The surface covered by the binder lay across several strands of an RNA 2',3'-cyclic phosphodiesterase and reached onto neighboring loops and a helical stretch. It mixed exposed aromatic rings with charged side chains, many of them arginines. The binder was a helical minibinder of 72 residues. Every structure and outcome described here was computed, and no binding was measured.

The target sequence was: MSEPKRLFFALELPEEVQQRIVDWRALSFPDDAGRPVAKANLHLTLAFLGEVSADKQRALAALAGRIRQPGFTLTLDDAGQWLRSRVVWLGTRQPPRGVLQLAGMLRAQAARSGCYQSPQPFHPHITLLRDARSAVPIPPPGFSWTFAVREFVLYESSFARGRTRYTALERYPFNEES

The binder began as: QEFKELYKFAEKSMKEFLKELEKLKKKYAGNPKKQKILDLLAPYFIFSYFNDPGALSPEEELKVIKEELKKR

Folding the sequences together gives this model.
């Protein structure tokens, strides 16, 4: 019987988008504004599953594998801060229907399988800084970064030597290319 | 009371964290400065555990709290 894993579904970002985010963050916020998310860990969470048994992982992975929808494009052109969760984030002013539909299905599957799901609405975002304890000025993005999203990923989150590590467990390509 | 609702989703390590947190709250009950540290860190750590895949582990969260309590 294997240990439960801390799992989540997410969109992986292209490396060049991750680099643009890191560069913009460095120009925009002082060093002590919060705890920066490492470049390789920048992602867009669709559904957090919590600690999940191996049996539940297999069930959730099977349900996710049945999802059929086209890929979509995502545009990063919004930024903000949520003071209660202590997050400085990057996001999109006009979320594509595909990301909203996908997160909705995955979160519903998670809830039906007994995973905790927050009652708050899904707000697609990329966390830039964690534990941002004070309001910081948020420069308006002067950019509009667009990229194709062709799959979503099941990740395990683990913690070792003071660092969060995300390991991709399964990838789910979208079923159309147009 | 909100933690009671979330407790049913808590795994072993978070349940151990909550037990240790209660011990710390009792240990420092007469110390307003240390109670402020607990009030600053503990609710955020509990919230992030249930909502953020990038949250520190409960073991690391407890370590951070204990280190902050030692500074004063």
């Amino acid at each position: 019987m294997s240990e439960p894993k801390r799992l989540f579904f997410a969109l992986e970002l292209p490396e060049e988008v991750q680099q643009r985010i890191v560069d913009w963050r460095a120009l925009s916020f002082p060093d002590d504004a919060g705890r920066p998310v490492a470049k390789a860990n920048l992602h867009l969470t669709l559904a957090f599953l919590g600690e999940v048994s191996a049996d539940k992982q297999r069930a959730l992975a099977a349900l996710a594998g049945r999802i059929r929808q086209p890929g979509f494009t995502l545009t990063l052109d919004d930024a903000g801060q949520w003071l209660r969760s202590r997050v400085v984030w990057l996001g999109t002013r006009q979320p594509p229907r595909g990301v909203l539909q996908l997160a909705g299905m995955l979160r519903a599957q998670a809830a039906r399988s007994g995973c905790y799901q927050s009652p708050q609405p899904f707000h697609p975002h990329i966390t830039l800084l964690r534990d941002a304890r004070s309001a910081v000025p948020i420069p308006p993005p002067g950019f509009s970064w667009t990229f194709a999203v062709r799959e979503f990923v099941l990740y395990e989150s683990s913690f070792a030597r003071g660092r969060t590590r995300y390991t991709a467990l399964e990838r789910y390509p979208f079923n159309e290319e147009s | 009371q909100e933690f009671k609702e979330l407790y049913k989703f808590a795994e072993k390590s978070m349940k151990e964290f909550l037990k240790e947190l209660e011990k710390l709250k009792k240990k420092y009950a007469g110390n307003p400065k240390k109670q402020k540290i607990l009030d600053l860190l503990a609710p955020y750590f509990i919230f992030s555990y249930f909502n953020d895949p990038g949250a520190l582990s409960p073991e690391e969260e407890l370590k951070v709290i204990k280190e902050e309590l030692k500074k004063r």

In the starting model, Leu6 and Phe9 of the binder's first helix rested against the target's loop around Tyr116. The third helix ran past the target's Ser85, Arg86 and Asp131, and the following loop crossed the strands bearing Arg6, Phe8, Phe48 and Phe159. Each step introduced mutations into the working design, meaning the best design so far, and was judged against it.

The first step paired Tyr49Phe with Ser57Leu, and the predicted interface became far weaker. In the binder's third helix, Tyr49 had lain against the target's Arg6, hydrogen bonded to it through the backbone, and also hydrogen bonded to Glu51. Loop residue Ser57 had touched the target's Phe159. Phenylalanine lacks tyrosine's hydroxyl, and leucine is much bulkier than serine, so either could have done harm. The variant could not be placed reliably on the target, leaving no new contacts to interpret, and it was dropped.

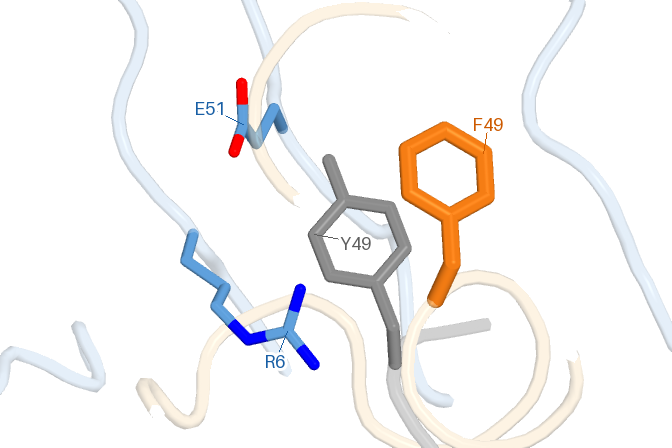
Tyr49Phe is laid onto the earlier pose near target Arg6 and Glu51, with the old side chain gray, the new one orange and target residues blue. Here and below, any dashes link polar atoms that lie close in one sampled model; the text counts only contacts that most of the models share.

Next came Pro53Trp with Ser57Leu, a variant predicted to bind much less tightly than the working design. The binder's Pro53 had nestled against the target's Phe8 and Phe48 while its backbone hydrogen bonded to Ser157. Proline offers aromatic rings a compact nonpolar surface, and tryptophan may have been too large for that space. Again no dependable binding arrangement emerged, and with Ser57Leu also present, the loss could not be assigned to either mutation.

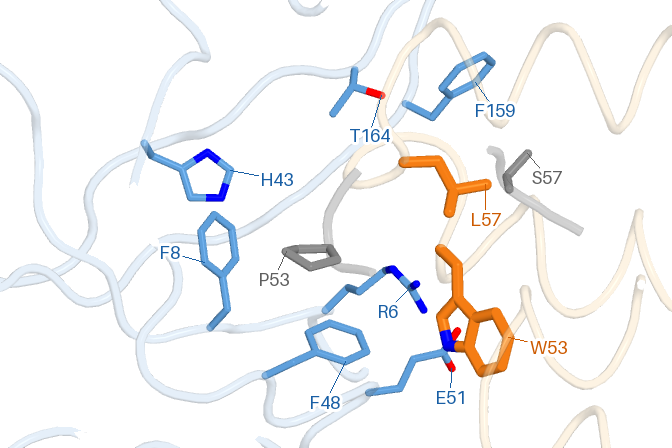
Pro53Trp and Ser57Leu are laid onto the earlier pose among target residues including Phe8, Phe48 and Phe159.

For Glu11Asp with Leu40Asp, predicted binding went up. In the third helix, Asp40 kept the backbone hydrogen bond that leucine had made to the target's Arg86 and added a salt bridge to it. At binder loop position 11, the shorter aspartate still lay against the target's Glu51, so like charges remained close. Meanwhile the binder's Tyr49 gave up its hydrogen bond to Glu51 and gained one to Arg6. An acid beside an arginine made chemical sense, but this step could not separate the contributions. Both mutations entered the working design.

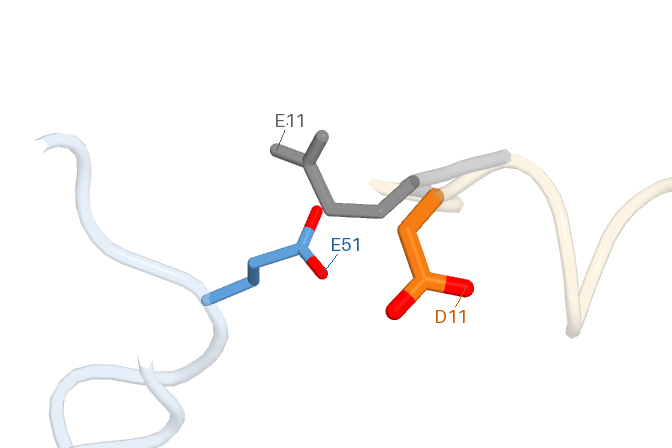
Glu11Asp is shown beside target Glu51.

Introducing Pro53Leu alone brought a steep decline in predicted binding. The model no longer settled on a trustworthy placement, and this time the substitution of proline was the only possible cause. Leucine is nonpolar too, so hydrophobicity was evidently not enough. The fit against the target's Phe8 and Phe48 probably depended on proline's shape, or on the way its ring restrained the backbone that bonded to Ser157. Proline stayed.

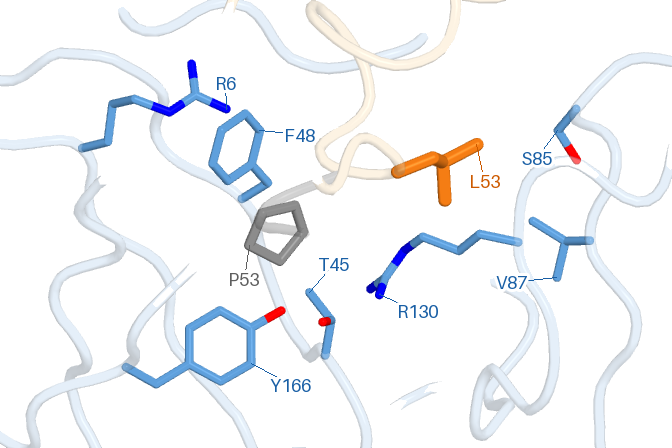
Pro53Leu is laid onto the earlier pose, with target residues including Arg6, Thr45, Phe48 and Tyr166.

Under Gly54Ile and Leu56Phe, the modelled interface grew much weaker. In the binder's loop, Gly54 had made a backbone hydrogen bond to the target's Tyr166. Isoleucine kept it and added packing against Phe8, Phe48 and Tyr166, while Phe56 traded leucine's glancing contact with Arg35 and Phe159 for a backbone hydrogen bond to Arg6.

The whole binder shifted, however. Its Asp11 reached the target's Arg6 and Phe48, and its Phe9 moved to Pro119, but Leu6 and Phe9 lost their hold on the Cys115 and Tyr116 patch. The added bulk may have levered the binder out of position, a reminder that new local contacts can come at a cost elsewhere. Neither mutation was kept.

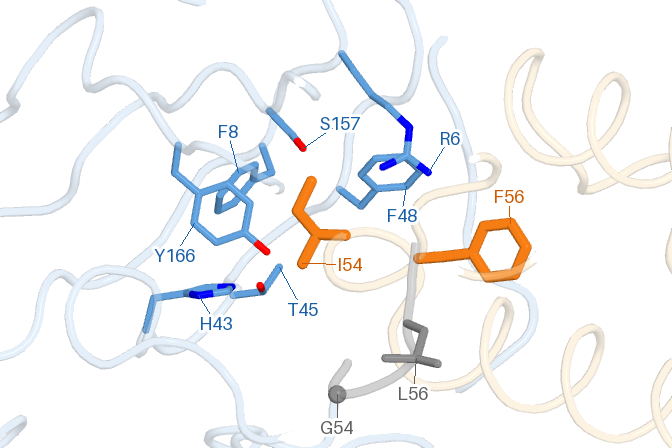
Gly54Ile and Leu56Phe are shown with the old binder laid onto the new pose, near target residues including Arg6, Phe8, Phe48 and Tyr166.

A variant carrying Leu6Met and Asp40Leu was predicted to bind about as tightly as the working design. Methionine, another flexible nonpolar residue, took over leucine's contact with the target's Tyr116. Restoring Leu40 removed the salt bridge to Arg86 but preserved the backbone hydrogen bond. Unless methionine was compensating, that salt bridge mattered little, which cautioned against crediting Asp40 alone for the earlier gain. The working design retained Leu6 and Asp40.

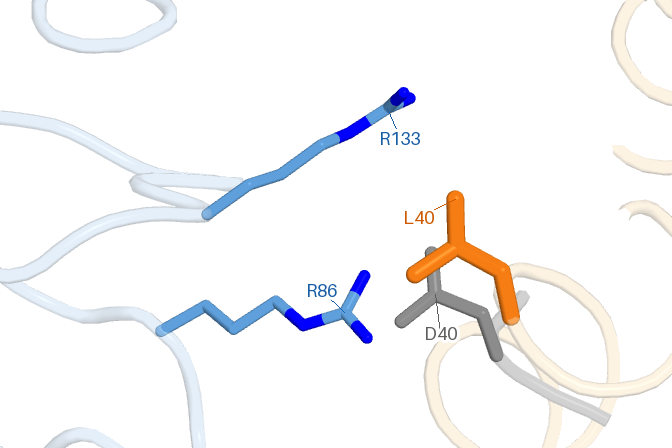
Asp40Leu is shown near target Arg86 and Arg133.

With Asn51Trp and Glu60Lys, computed binding fell sharply. The binder's loop residue Asn51 had only brushed the target's Phe48, Tyr116 and Ser118, whereas tryptophan lay against Ser85 and Val87. The binder's Tyr49 also lost a hydrogen bond to Arg6. Position 60, in the fourth helix, grazed the target's Gly162 with either side chain. The large ring may have disturbed the neighboring residues, or the charge reversal may have been unwelcome near so many arginines. Both mutations were discarded.

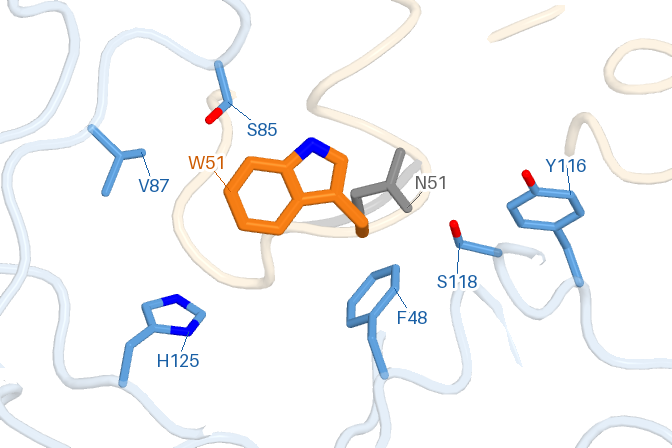
Asn51Trp is shown among target residues including Phe48, Ser85, Val87 and Tyr116.

Phe50Tyr, made alone, produced a decline in predicted binding. Both rings at this third-helix position rested on the target's Tyr116, and the binder's Leu56 even gained contact with Phe159, so the contacts did not explain the loss. One possibility was that the added hydroxyl entered a nonpolar spot without finding a partner to replace water. Phenylalanine remained.

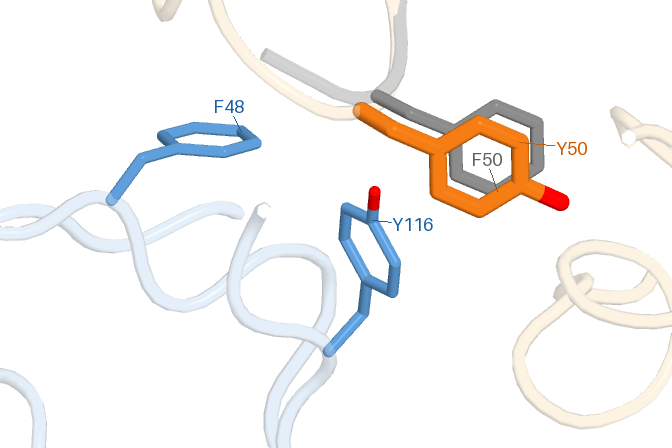
Phe50Tyr is shown beside target Phe48 and Tyr116.

Under Leu41Asp, the interface was predicted to become stronger. Leucine at this position in the third helix had scarcely reached the target's Arg86 and Arg133, but aspartate formed salt bridges with both. A nonpolar side chain of little apparent use had given way to a negative charge between positive ones. Because the mutation stood alone, the gain belonged to it, most likely through that charge pairing. Asp41 joined the working design.

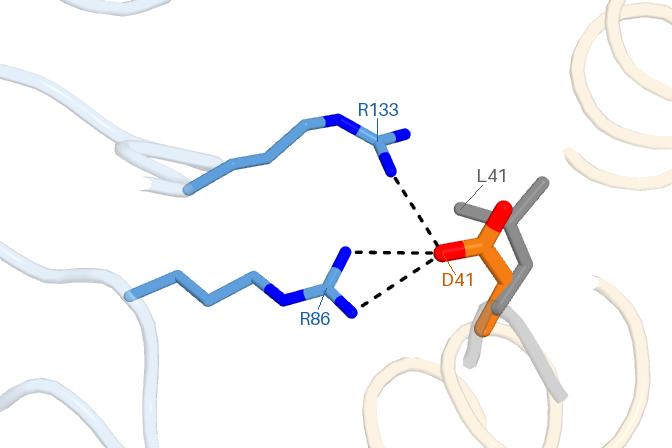
Leu41Asp is shown with target Arg86 and Arg133.

The variant combining Phe47Val and Ser57Pro was expected to bind more tightly than the working design. Although the binder's Phe47 had touched the target's Ser85 in the starting model, it had no persistent contact by this stage, and valine made none either. Pro57 rested on Phe159 as serine had, and the binder's Leu56 lost contact with Arg35. Proline might have stiffened the loop or suited the aromatic ring better, but the contacts offered no clear explanation, and neither mutation was tested alone. Both were carried forward.

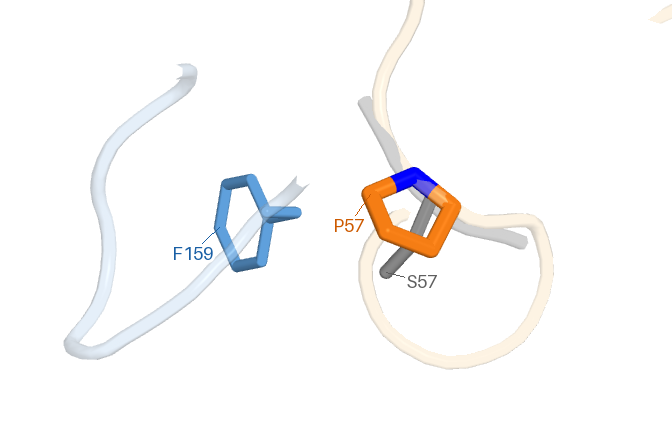
Ser57Pro is shown against target Phe159.

For Glu22Lys with Asn51Thr, predicted binding was flat. Position 22, in the binder's second helix, had no lasting contact with the target under either charge. Thr51 skimmed the target's Phe48, Tyr116 and Ser118 much as asparagine had. The binder's Asp52 gained some packing against Arg130 without evident benefit, and the pair was not adopted.

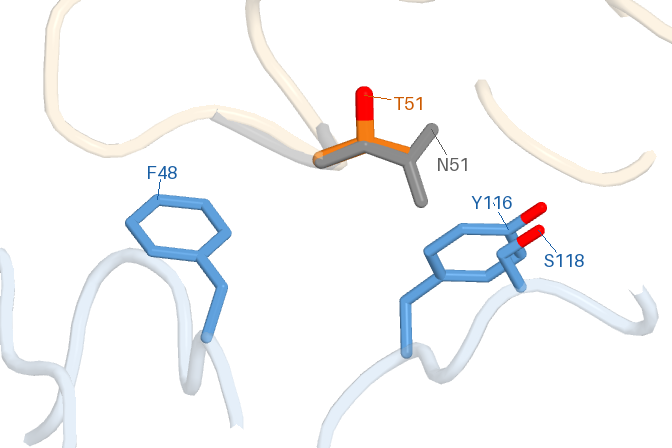
Asn51Thr is shown near target Phe48, Tyr116 and Ser118.

Introducing Leu6Pro with Pro53Asn caused a large drop in predicted binding. No credible placement was found for this variant. Proline could have disrupted the first helix where Leu6 met the target's Tyr116, while asparagine removed the ring that had fitted against Phe8 and Phe48. The effects could not be separated, though the result agreed with the other replacements of Pro53. The working design stood.

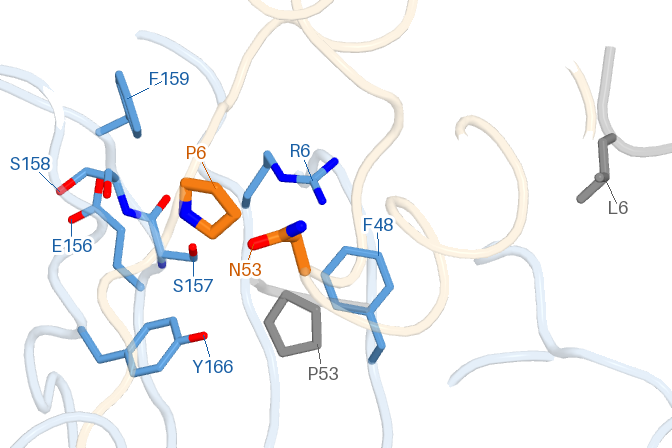
Pro53Asn and Leu6Pro are laid onto the earlier pose, with target residues including Phe48, Ser157, Phe159 and Tyr166.

Under Leu62Ile, the modelled interface became neither stronger nor weaker. Neither residue at this fourth-helix position engaged the target consistently, so exchanging such similar side chains had little to act on. Leucine was retained.

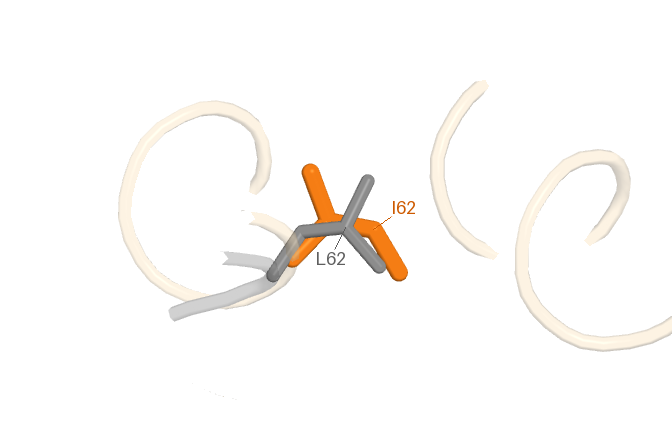
Leu62Ile is shown with no target residue close enough to draw.

The Phe9Tyr variant was predicted to bind about as well as the working design. Tyrosine preserved the first helix's packing against the target's Cys115 and Tyr116. The hydroxyl that had been costly at binder position 50 was tolerated here, perhaps because it could face water. With no advantage shown, Phe9 stayed.

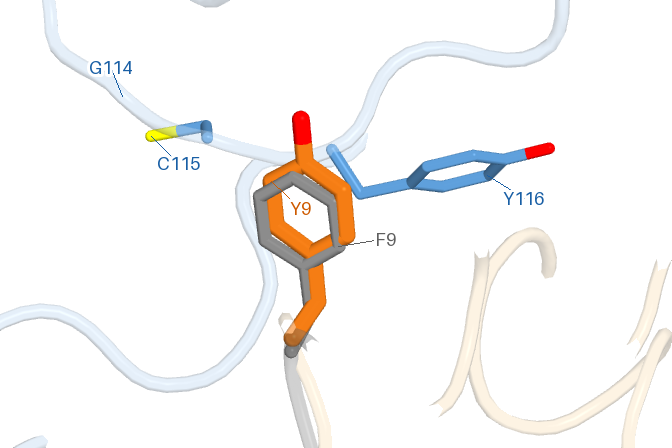
Phe9Tyr is shown beside target Gly114, Cys115 and Tyr116.

For Asn51Thr on its own, computed binding held level. The same faint contacts with the target's Phe48, Tyr116 and Ser118 persisted, suggesting that either small polar side chain suited this loop position. The mutation was not kept.

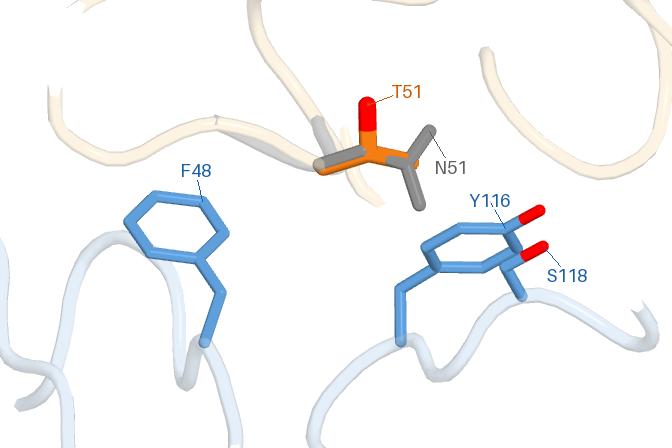
Asn51Thr is shown with target Phe48, Tyr116 and Ser118.

Introducing Pro43His together with Asn51Thr gave no shift in predicted binding. Pro43, in the third helix, had no regular target partner, whereas histidine hydrogen bonded to the target's Arg84. Thr51 behaved as before. Elsewhere, the binder's Leu56 met Arg35 and its Glu68 met Arg133, but Asp40 lost its backbone hydrogen bond to Arg86 and Glu61 approached the like-charged Asp131. Gains and losses may have cancelled, and the working design was unchanged.

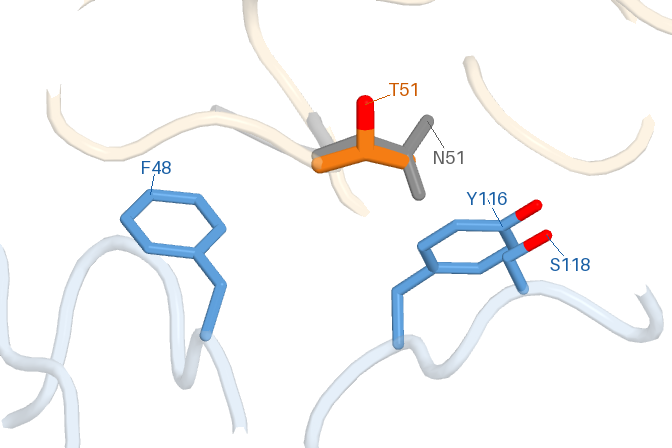
Asn51Thr is shown in this double mutant near target Phe48, Tyr116 and Ser118.

Under Pro43His alone, the predicted interface was again about as strong. The same surrounding changes appeared, but histidine now made no sustained contact with the target. Its hydrogen bond to Arg84 therefore seemed neither dependable nor important, and Pro43 remained.

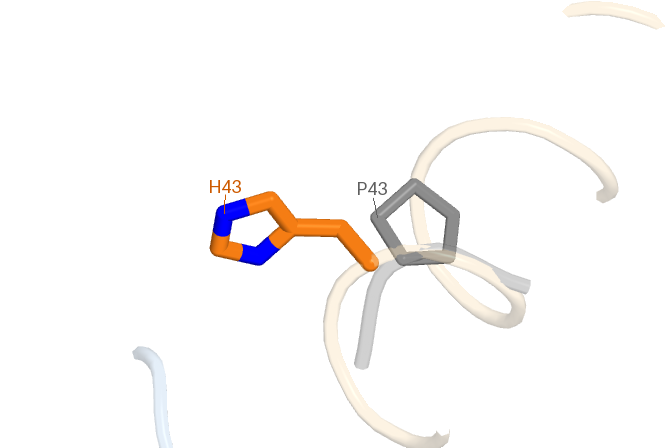
Pro43His is shown with no target residue near enough to draw.

The variant with Phe9Tyr and Pro43His was expected to bind about as tightly as the working design. Tyr9 lay on the target's Cys115 and Tyr116, and His43 only grazed Arg84. The binder's Leu56 and Glu68 again found Arg35 and Arg133, while Asp40 lost its backbone bond to Arg86. Mutations that were neutral separately stayed neutral together, and neither was adopted.

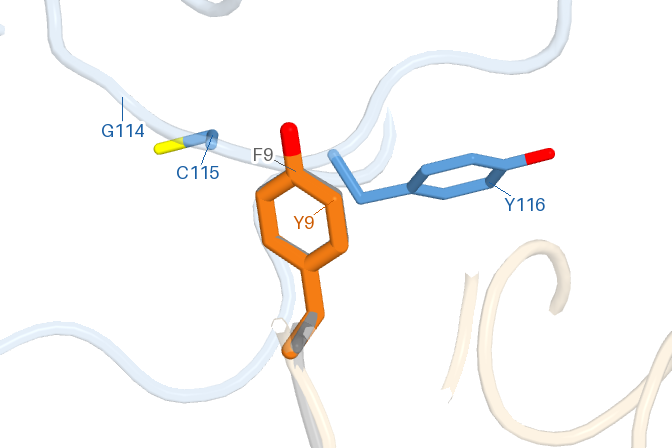
Phe9Tyr is shown in this double mutant beside target Gly114, Cys115 and Tyr116.

The best design overall carried Glu11Asp, Leu40Asp, Leu41Asp, Phe47Val and Ser57Pro. Its interface was modelled with confidence, and it was predicted to bind far better than the starting design.

Its sequence was: QEFKELYKFADKSMKEFLKELEKLKKKYAGNPKKQKILDDDAPYFIVSYFNDPGALPPEEELKVIKEELKKR

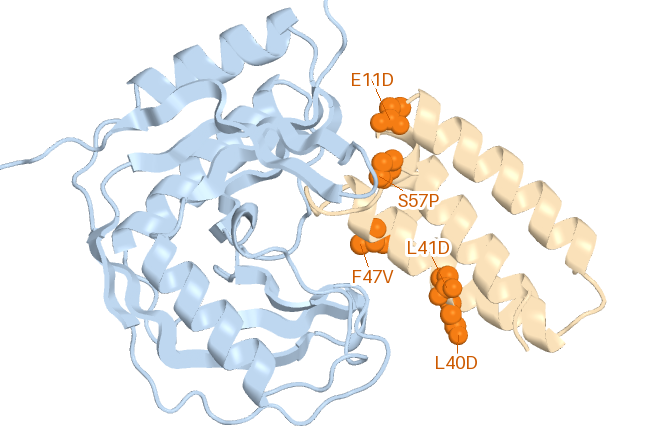
The whole final complex is shown with the target pale blue, the binder pale orange and the side chains that differ from the start as orange spheres.

Taken together, the predictions favored a compact binder loop across the target's strands. Pro53 belonged against Phe8 and Phe48, with backbone hydrogen bonds running from binder positions 52, 53 and 54 to the target's Arg6, Ser157 and Tyr166. The binder's Tyr49 also engaged Arg6, and Leu56, Pro57 and Glu60 covered Phe159. At the target's Cys115 and Tyr116, the predictions favored nonpolar packing: leucine or methionine at binder position 6, phenylalanine or tyrosine at 9, and phenylalanine at 50.

For the target's arginines, the models favored well-placed acids, most clearly Asp41 between Arg86 and Arg133. The binder's Asp52 paired with Arg130 and Tyr44 lay over Ser85, Arg86 and Asp131, while Asp40 ultimately contributed a backbone bond. The predictions argued against replacing Pro53 or adding a hydroxyl at position 50. With less certainty, since those mutations came in pairs, they also disfavored removing the hydroxyl of Tyr49, placing lysine at 60, and crowding the loop with bulkier side chains at 51, 54, 56 or 57.